The target was 5-hydroxyisourate hydrolase from Orchesella cincta: MASNPLTSHVLDTATGKPAVGIPVTLSKFENDVWRQISRKWAFQDTANRLRWTGWKSDIIEEFTPSKYKLTFETLAYYEGRGEKTFYPYIDVIFEIERSEEHYHVPILLSAYGYSTYRGS

The starting antibody Fv, numbered sequentially along each chain, was: VH: QVQLVQSGAEVKKPGASVKVSCKASGYIYSGAYIHWVRQAPGQGLEWIGEFLKSRGIPNYNEKFKSKATMTVDTSTNTAYMELSSLRSEDTAVYYCASSNYGPGGGLRDYWGQGTLVTVSS VL: DIQMTQSPSSLSASVGDRVTITCSASSSVDDLYWYQQKPGKAPKLLIYDASTLQSGVPSRFSGSGSGTDYTFTISSLQPEDIATYYCQQTKIPPNTFGQGTKVEIK

Computed backbone of the complex, before any changes:
């Protein structure tokens, strides 16, 4: 029953659908380096519903106040569609102060633009 | 549709090196990971490393870090793995593999046919 | 490194039997793959994301589990299911395989 402390989602704003097949790497800043603590892929479930990427069991021992980075390997998504993109990848760097809170860090994605925000 | 075709079997002496190729038919997605896996005779699968094509970033199993070098030639759509300082325990079938999601979802998983490398004195 | 331990290492069963293979991770993983490898062939992906059946894979194959403990099931063993089965995690490199489970027909 424990909630996911960190979630993300990639929405393709040109189609209004989830951007399937984007590898997402979560890294924690420790000892002056980024250390990978998890990797997942964005994909639809078998019911063709939106799939949120959640980190709980991956990071339950790791999620302390620190700097974190989500790396979205967006080029694969566009090349799989025969399209070009301005972005070889997208890094979203954020700092967690209160690790007991829930954080949602989504990407609204297009080939030549993106936005992100902190949800909860 | 990706097919992965690997180079043929090799016989090498200890101390030599070998370069195994893995050519994809059609376009390999730049963001796809290319994986290398080996299997010694009668043994299980052993992950050597992965290469993120789009950024040219290799990630090696520490066991193989000084043994294997992974590269990709984008002009020929071919991945390579070079093994140096070969020893008899490097005798194995070496596989390349690629996985990525297709436009409609679902994971596409492709494996080469394997390349037998035999190291004998 | 995350260690992946399969059990049993081998088994022998009759056609029609239910076969269960387990895979334990030394630390929590969420993205688990199951492969089938027949002699002389490359591995074939059967299940990804612990429970999602790959397209074209018969429905007698299934997977379940979360965290550190995962299960692969063949509901009714068929002669063509003779193979070695491997689990793999891809959360943190090295993307470790289990040691394999050899399945044979009595």
């Amino acid at each position: 029953m424990a909630s996911n402390p960190l979630t993300s989602h990639v929405l393709d704003t040109a189609t209004g659908k989830p951007a399937v097949g984007i590898p997402v790497t979560l890294s924690k800043f420790e000892n002056d380096v980024w250390r990978q603590i998890s990797r997942k892929w964005a994909f639809q479930d078998t019911a063709n519903r939106l799939r949120w990427t959640g980190w709980k069991s991956d990071i339950i021992e790791e999620f302390t106040p620190s700097k974190y980075k989500l790396t979205f390997e967006t080029l694969a998504y566009y090349e799989g569609r025969g399209e070009k993109t301005f972005y070889p990848y997208i890094d979203v760097i954020f700092e967690i102060e209160r690790s007991e809170e829930h954080y949602h860090v989504p990407i609204l994605l297009s080939a030549y633009g993106y936005s992100t925000y902190r949800g909860s | 549709q990706v097919q992965l075709v690997q180079s043929g079997a090799e016989v090498k002496k200890p101390g030599a090196s070998v370069k195994v190729s893995c050519k994809a038919s059609g376009y390999i997605y730049s963001g796809a990971y290319i994986h290398w896996v080996r299997q010694a005779p009668g043994q299980g699968l052993e992950w050597i490393g992965e290469f993120l094509k789009s950024r040219g970033i290799p990630n090696y199993n520490e066991k193989f870090k000084s043994k294997a070098t992974m590269t990709v030639d984008t002009s020929t759509n071919t991945a390579y793995m070079e093994l140096s300082s070969l020893r008899s325990e490097d005798t194995a079938v070496y596989y390349c593999a690629s996985s990525n999601y297709g436009p409609g979802g679902g994971l596409r998983d492709y494996w080469g046919q394997g390349t037998l490398v035999t190291v004998s004195s | 490194d995350i260690q992946m331990t399969q059990s049993p290492s081998s088994l022998s069963a009759s056609v029609g039997d239910r076969v269960t293979i387990t895979c334990s991770a030394s630390s929590s993983v969420d993205d688990l793959y199951w492969y089938q490898q027949k002699p002389g062939k490359a591995p074939k992906l059967l299940i990804y994301d612990a429970s999602t059946l790959q397209s074209g894979v018969p429905s007698r194959f299934s997977g379940s589990g979360s965290g550190t403990d995962y299960t692969f099931t063949i509901s009714s063993l068929q002669p063509e299911d003779i193979a070695t089965y491997y689990c793999q995690q891809t959360k943190i490199p090295p993307n470790t395989f289990g040691q394999g489970t050899k399945v044979e027909i009595k």

All structures and shifts in binding were predicted, and none was measured.

## Step 1: VH 54 and VL 30

Put simply, VH Ser54→Thr with VL Asp30→Phe left predicted binding about where it was. In CDR-H2, threonine kept serine's contact with target Leu75 and added Ala76. In CDR-L1, phenylalanine traded a salt bridge to target Lys40 and a hydrogen bond to Ser57 for packing against Lys40 and Asp58. Removing a negative charge near Asp58 may have offset those losses. We kept neither change.

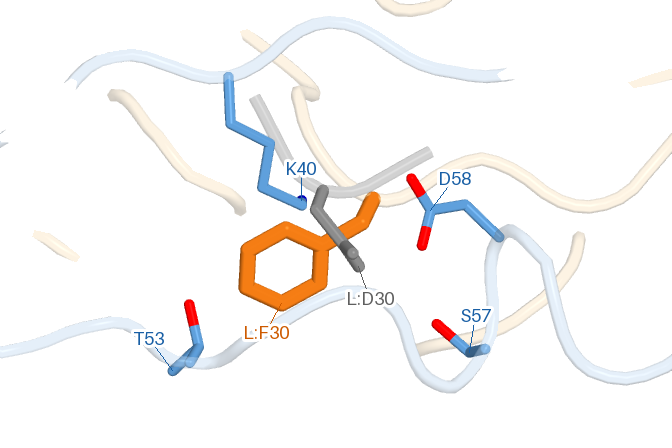
VL Asp30→Phe is shown near target Lys40, Ser57 and Asp58, with the old side chain gray, the new one orange and the target blue. In every panel, a dashed line is a polar contact in that particular model; the text counts only contacts that most of the models share.

## Step 2: VH 55

According to the prediction, VH Arg55→Asn bound far worse than the baseline. This CDR-H2 arginine had formed a salt bridge with target Glu73 and rested against Tyr89. The variant could not be placed reliably, but asparagine was probably too short to span that site. Arginine stayed.

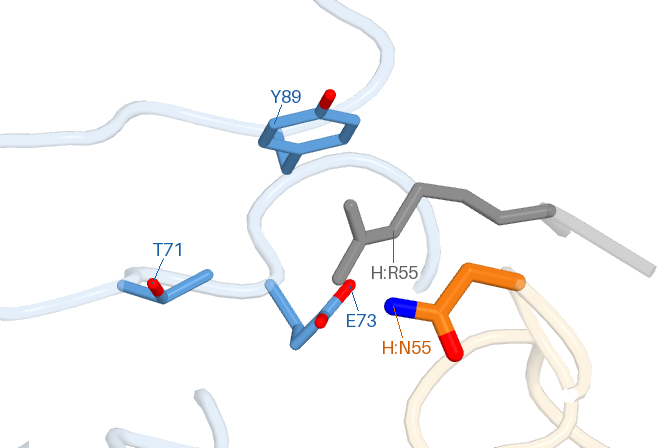
VH Arg55→Asn is shown with target Thr71, Glu73 and Tyr89.

## Step 3: VH 33

Here VH Tyr33→Gln, in CDR-H1, lowered predicted binding. Glutamine preserved the hydrogen bond to target Arg39 but lost the ring's packing against Pro23 and Arg39. Elsewhere, VH Ser54 gained a hydrogen bond to target Glu73, while VH Leu52 left Glu73 and VL Lys91 lost its backbone bond to Arg39. The broad aromatic surface seemed to matter, and we kept tyrosine.

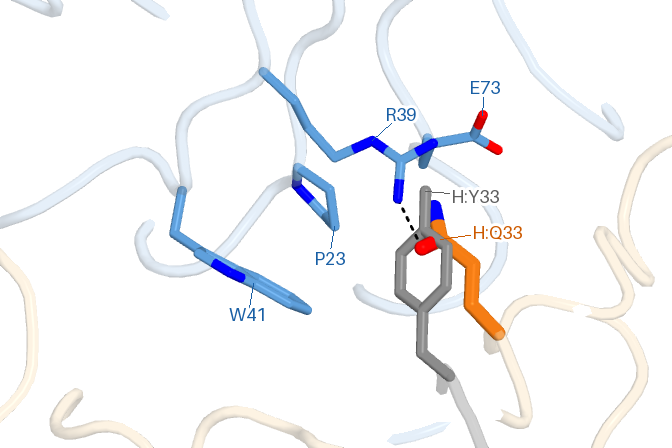
VH Tyr33→Gln is shown with target Pro23, Arg39 and Trp41.

## Step 4: VH 52 and 54

The variant with VH Leu52→Tyr and Ser54→Glu, modelled with the target, appeared a far weaker binder. The original CDR-H2 residues had touched target Glu73 and Leu75, respectively. With no trustworthy structure, we could only suspect crowding by the ring or repulsion between the new glutamate and Glu73. Both changes were dropped.

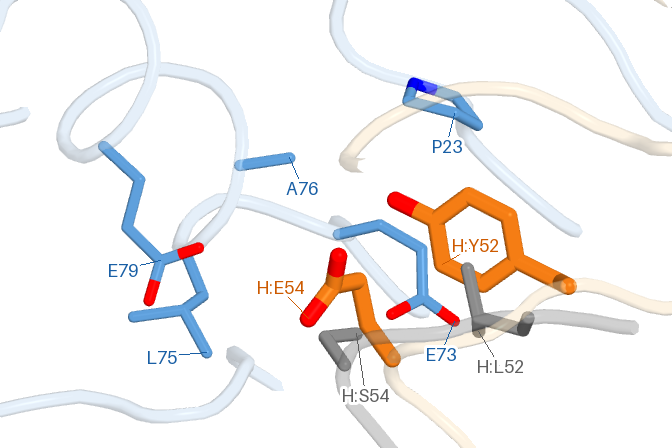
VH Leu52→Tyr and Ser54→Glu are shown near target Glu73, Leu75 and Glu79.

## Step 5: VH 55

The short version for VH Arg55→Thr was that binding was likely much worse. Again, the complex could not be modelled with confidence. Like asparagine, threonine presumably lacked the reach to cover target Glu73 and Tyr89 as arginine had, so the baseline stood.

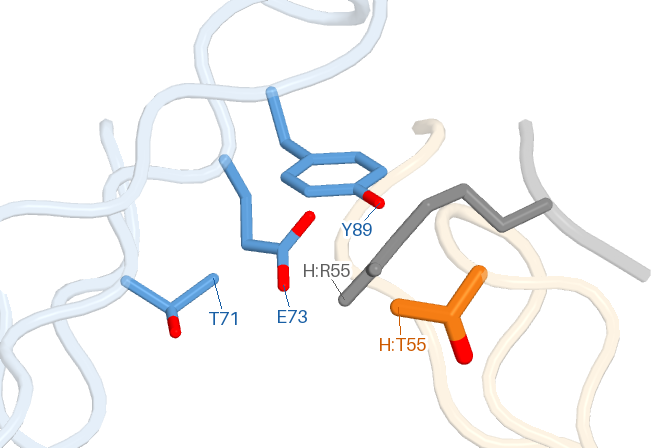
VH Arg55→Thr is shown with target Thr71, Glu73 and Tyr89.

## Step 6: VL 91

With VL Lys91→Asp, in CDR-L3, predicted affinity went up. Lysine had contacted target Gln36, Ser38, Arg39 and Asp58. Aspartate instead hydrogen-bonded to Ser38 and formed a salt bridge with Lys40. The antibody shifted, giving up the hydrogen bond from VH Tyr33 to target Arg39 and some packing on Leu75 and Ile37. A negative charge evidently suited this basic stretch of strand, and the variant became the baseline.

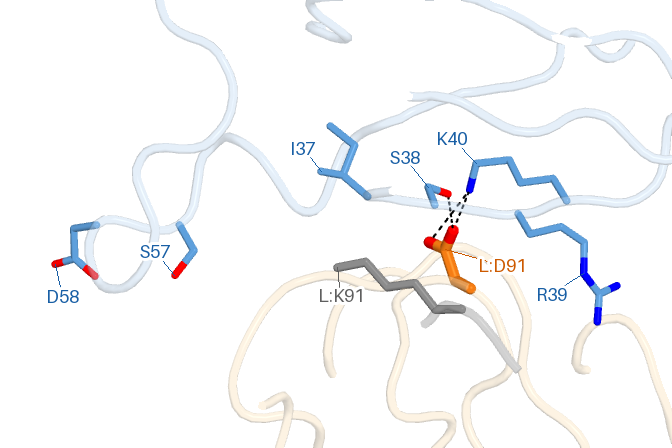
VL Lys91→Asp is shown with target Ser38, Arg39, Lys40 and Asp58.

## Step 7: VH 52

Put simply, VH Leu52→Tyr on its own made the modelled binder hold less tightly. Tyrosine lay against target Glu73 just as leucine had, while VH Ser54 gained a hydrogen bond to Glu73 and VH Arg55 reached Thr71. These contacts did not explain the decline, though it suggested that tyrosine had contributed in step 4. Leucine stayed.

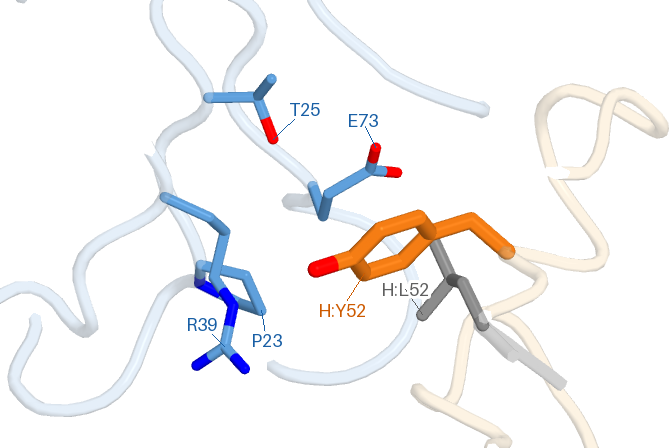
VH Leu52→Tyr is shown with target Pro23, Thr25 and Glu73.

## Step 8: VL 30

According to the prediction, VL Asp30→Glu bound much like the baseline. The longer acid gave up the salt bridge to target Lys40 and leaned against Arg51. Perhaps the bridge was dispensable with VL Asp91 also pairing with Lys40. We did not adopt the change.

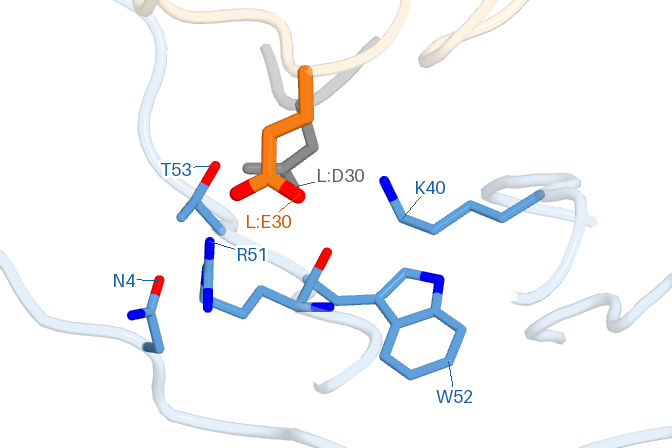
VL Asp30→Glu is shown with target Lys40, Arg51 and Thr53.

## Step 9: VH 99 and VL 31

Here VH Ser99→Glu together with VL Asp31→Glu raised predicted binding. Both original residues had only grazed target Trp41. From CDR-H3, Glu99 formed a salt bridge with target Arg39 and both packed against and hydrogen-bonded to Trp41. From CDR-L1, Glu31 reached target Lys40, Phe43 and the Trp41 backbone. VL Tyr48 and Asp49 also settled against Phe43.

Longer acids plausibly closed gaps around this basic, aromatic patch, though this step could not divide the credit. Both entered the baseline.

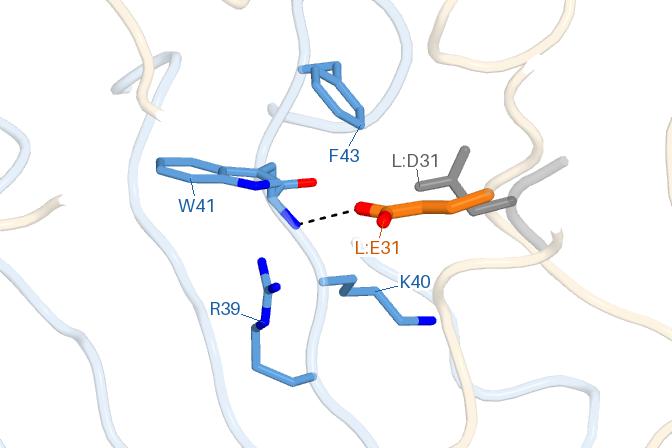
VL Asp31→Glu is shown with target Arg39, Lys40, Trp41 and Phe43.

## Step 10: VL 93

The VL Pro93→Phe variant, modelled in the complex, appeared a stronger binder. This CDR-L3 proline had scarcely met the target. Phenylalanine lay along the target strand from Gln36 to Arg39 and made a backbone-to-backbone hydrogen bond with Ile37. Replacing proline supplied both a large ring and a free backbone NH. Those gains apparently outweighed lost hydrogen bonds from VH Ser30, VL Glu31 and VL Asp91, and we carried the change forward.

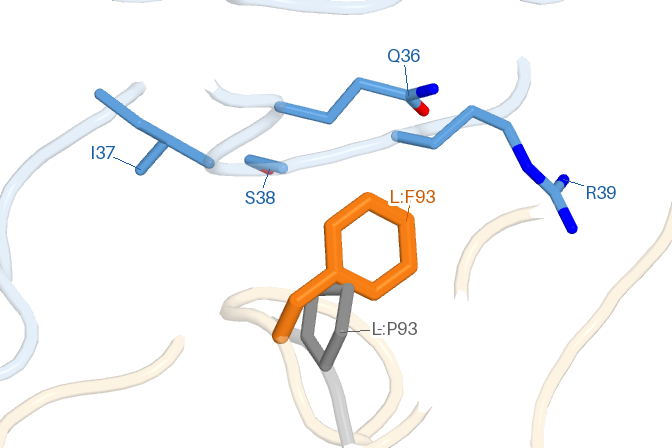
VL Pro93→Phe is shown with target Gln36, Ile37, Ser38 and Arg39.

## Step 11: VL 30

The short version for VL Asp30→Val was that binding likely stayed about the same. In this baseline, aspartate paired with target Lys40, packed against Arg51 and Thr53, and hydrogen-bonded to Thr53. Valine only brushed them, and VL Glu31 also slipped off Lys40. This well-connected position apparently contributed little. Aspartate remained.

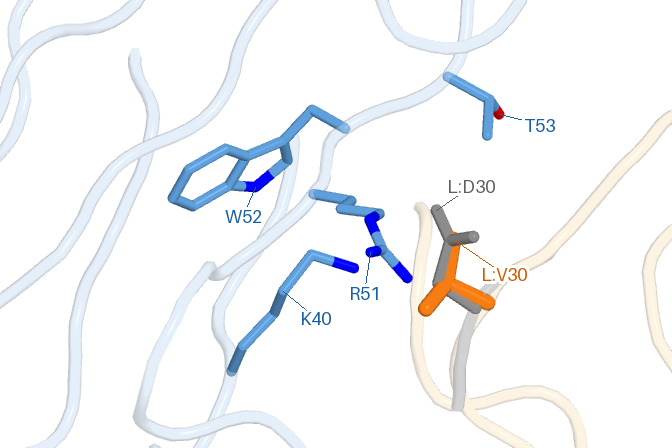
VL Asp30→Val is shown with target Lys40, Arg51 and Thr53.

## Step 12: VL 31

With VL Glu31→Asp, predicted affinity was essentially flat. Restoring the shorter acid removed most of the packing against target Lys40 and Phe43. That pointed to VH Glu99 as the main contributor in step 9, although the baseline had since changed. We retained glutamate.

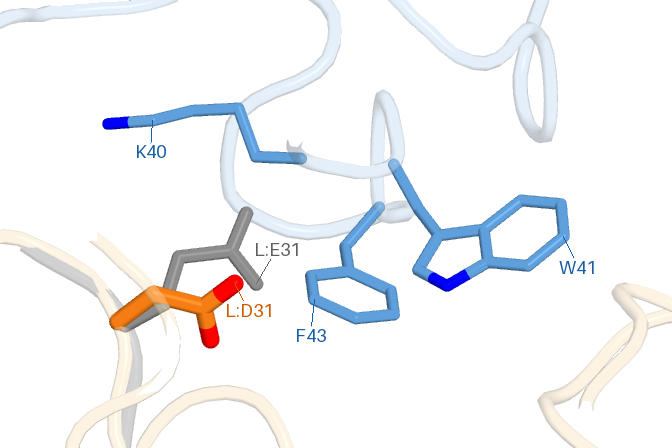
VL Glu31→Asp is shown with target Lys40, Trp41 and Phe43.

## Step 13: VH 101 and VL 28

Put simply, VH Tyr101→Ile with VL Ser28→Gly was predicted to hold about as tightly as before. In CDR-H3, isoleucine kept tyrosine's contacts with target Gly21 and Trp41 but exchanged Val20 for Phe43. In CDR-L1, glycine replaced a hydrogen bond to target Thr53 with a backbone bond to Gly54. These looked like even trades, and neither was kept.

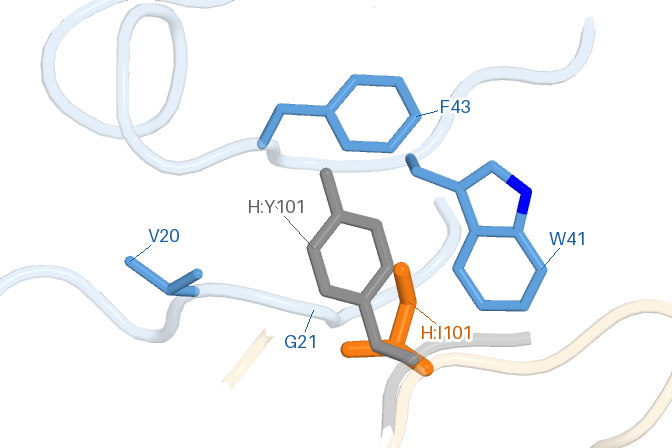
VH Tyr101→Ile is shown with target Val20, Gly21, Trp41 and Phe43.

## Step 14: VH 35 and 55

According to the prediction, VH His35→Gln with Arg55→Tyr bound about as well as the baseline. In CDR-H1, glutamine, like histidine, hardly reached target Arg39. Tyr55 lost the salt bridge but covered target Glu73, Pro88 and Tyr89 and hydrogen-bonded to the Pro88 backbone. Set beside asparagine and threonine, this suggested that size and reach could stand in for charge, at least in this pairing. The baseline stood.

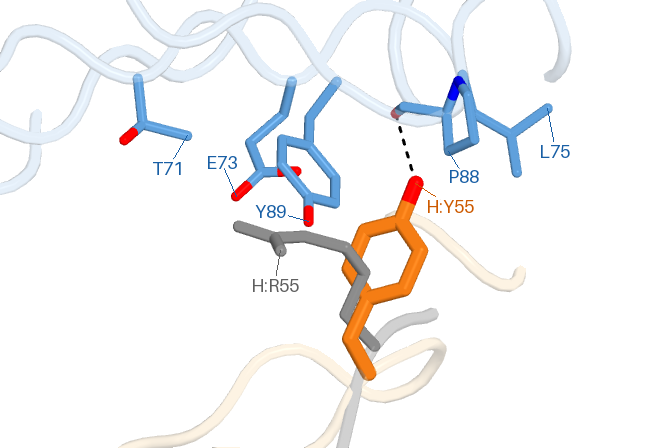
VH Arg55→Tyr is shown with target Glu73, Pro88 and Tyr89.

## Step 15: VH 101

Here VH Tyr101→Phe kept predicted binding roughly steady. The ring still sat against target Val20, Gly21 and Trp41 and added Phe43, while VH Ser30 and Gly31 gained backbone hydrogen bonds to target Glu79. As with isoleucine, hydrophobic contact seemed sufficient without the hydroxyl. We left tyrosine in place.

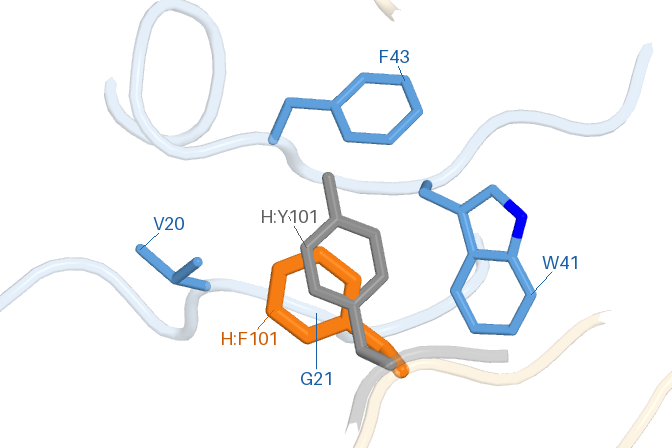
VH Tyr101→Phe is shown with target Val20, Gly21, Trp41 and Phe43.

## What the target wanted

The best design came from step 10 and carried VH Ser99→Glu with VL Asp31→Glu, Lys91→Asp and Pro93→Phe. It had a confidently modelled interface and was predicted to bind far better than the start.

Its sequence was: VH: QVQLVQSGAEVKKPGASVKVSCKASGYIYSGAYIHWVRQAPGQGLEWIGEFLKSRGIPNYNEKFKSKATMTVDTSTNTAYMELSSLRSEDTAVYYCASENYGPGGGLRDYWGQGTLVTVSS VL: DIQMTQSPSSLSASVGDRVTITCSASSSVDELYWYQQKPGKAPKLLIYDASTLQSGVPSRFSGSGSGTDYTFTISSLQPEDIATYYCQQTDIFPNTFGQGTKVEIK

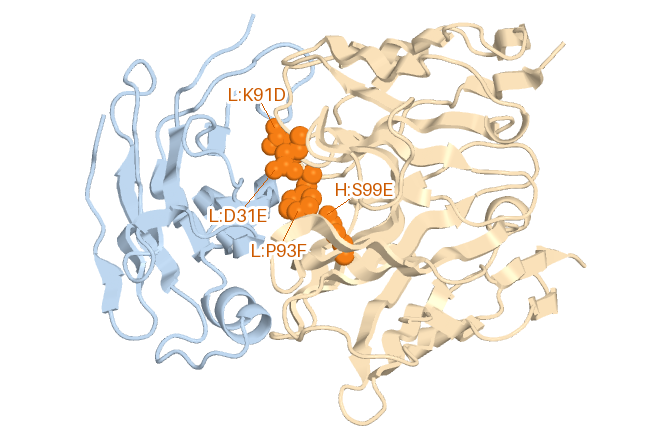
The final complex is shown with the target pale blue, the binder pale orange and the side chains that differ from the start as orange spheres.

The predictions favored acids facing the target's basic strand, with VL Asp91 at Lys40 and VH Glu99 joining the untested VH Glu50 at Arg39. They also favored aromatic packing, from VL Phe93 along target Gln36 to Arg39 and from VH Tyr33 over Pro23 and Arg39. VH 55 seemed to need a large side chain spanning target Glu73 and Tyr89. At VH 101, each hydrophobic residue tried against target Trp41 served about equally well, and VL 30 and 31 left room for variation.

The predictions argued against short polar residues at VH 55, glutamine at VH 33, tyrosine at VH 52 and lysine at VL 91. Overall, they favored complementing the charge of target Arg39 and Lys40 while packing closely along their strand.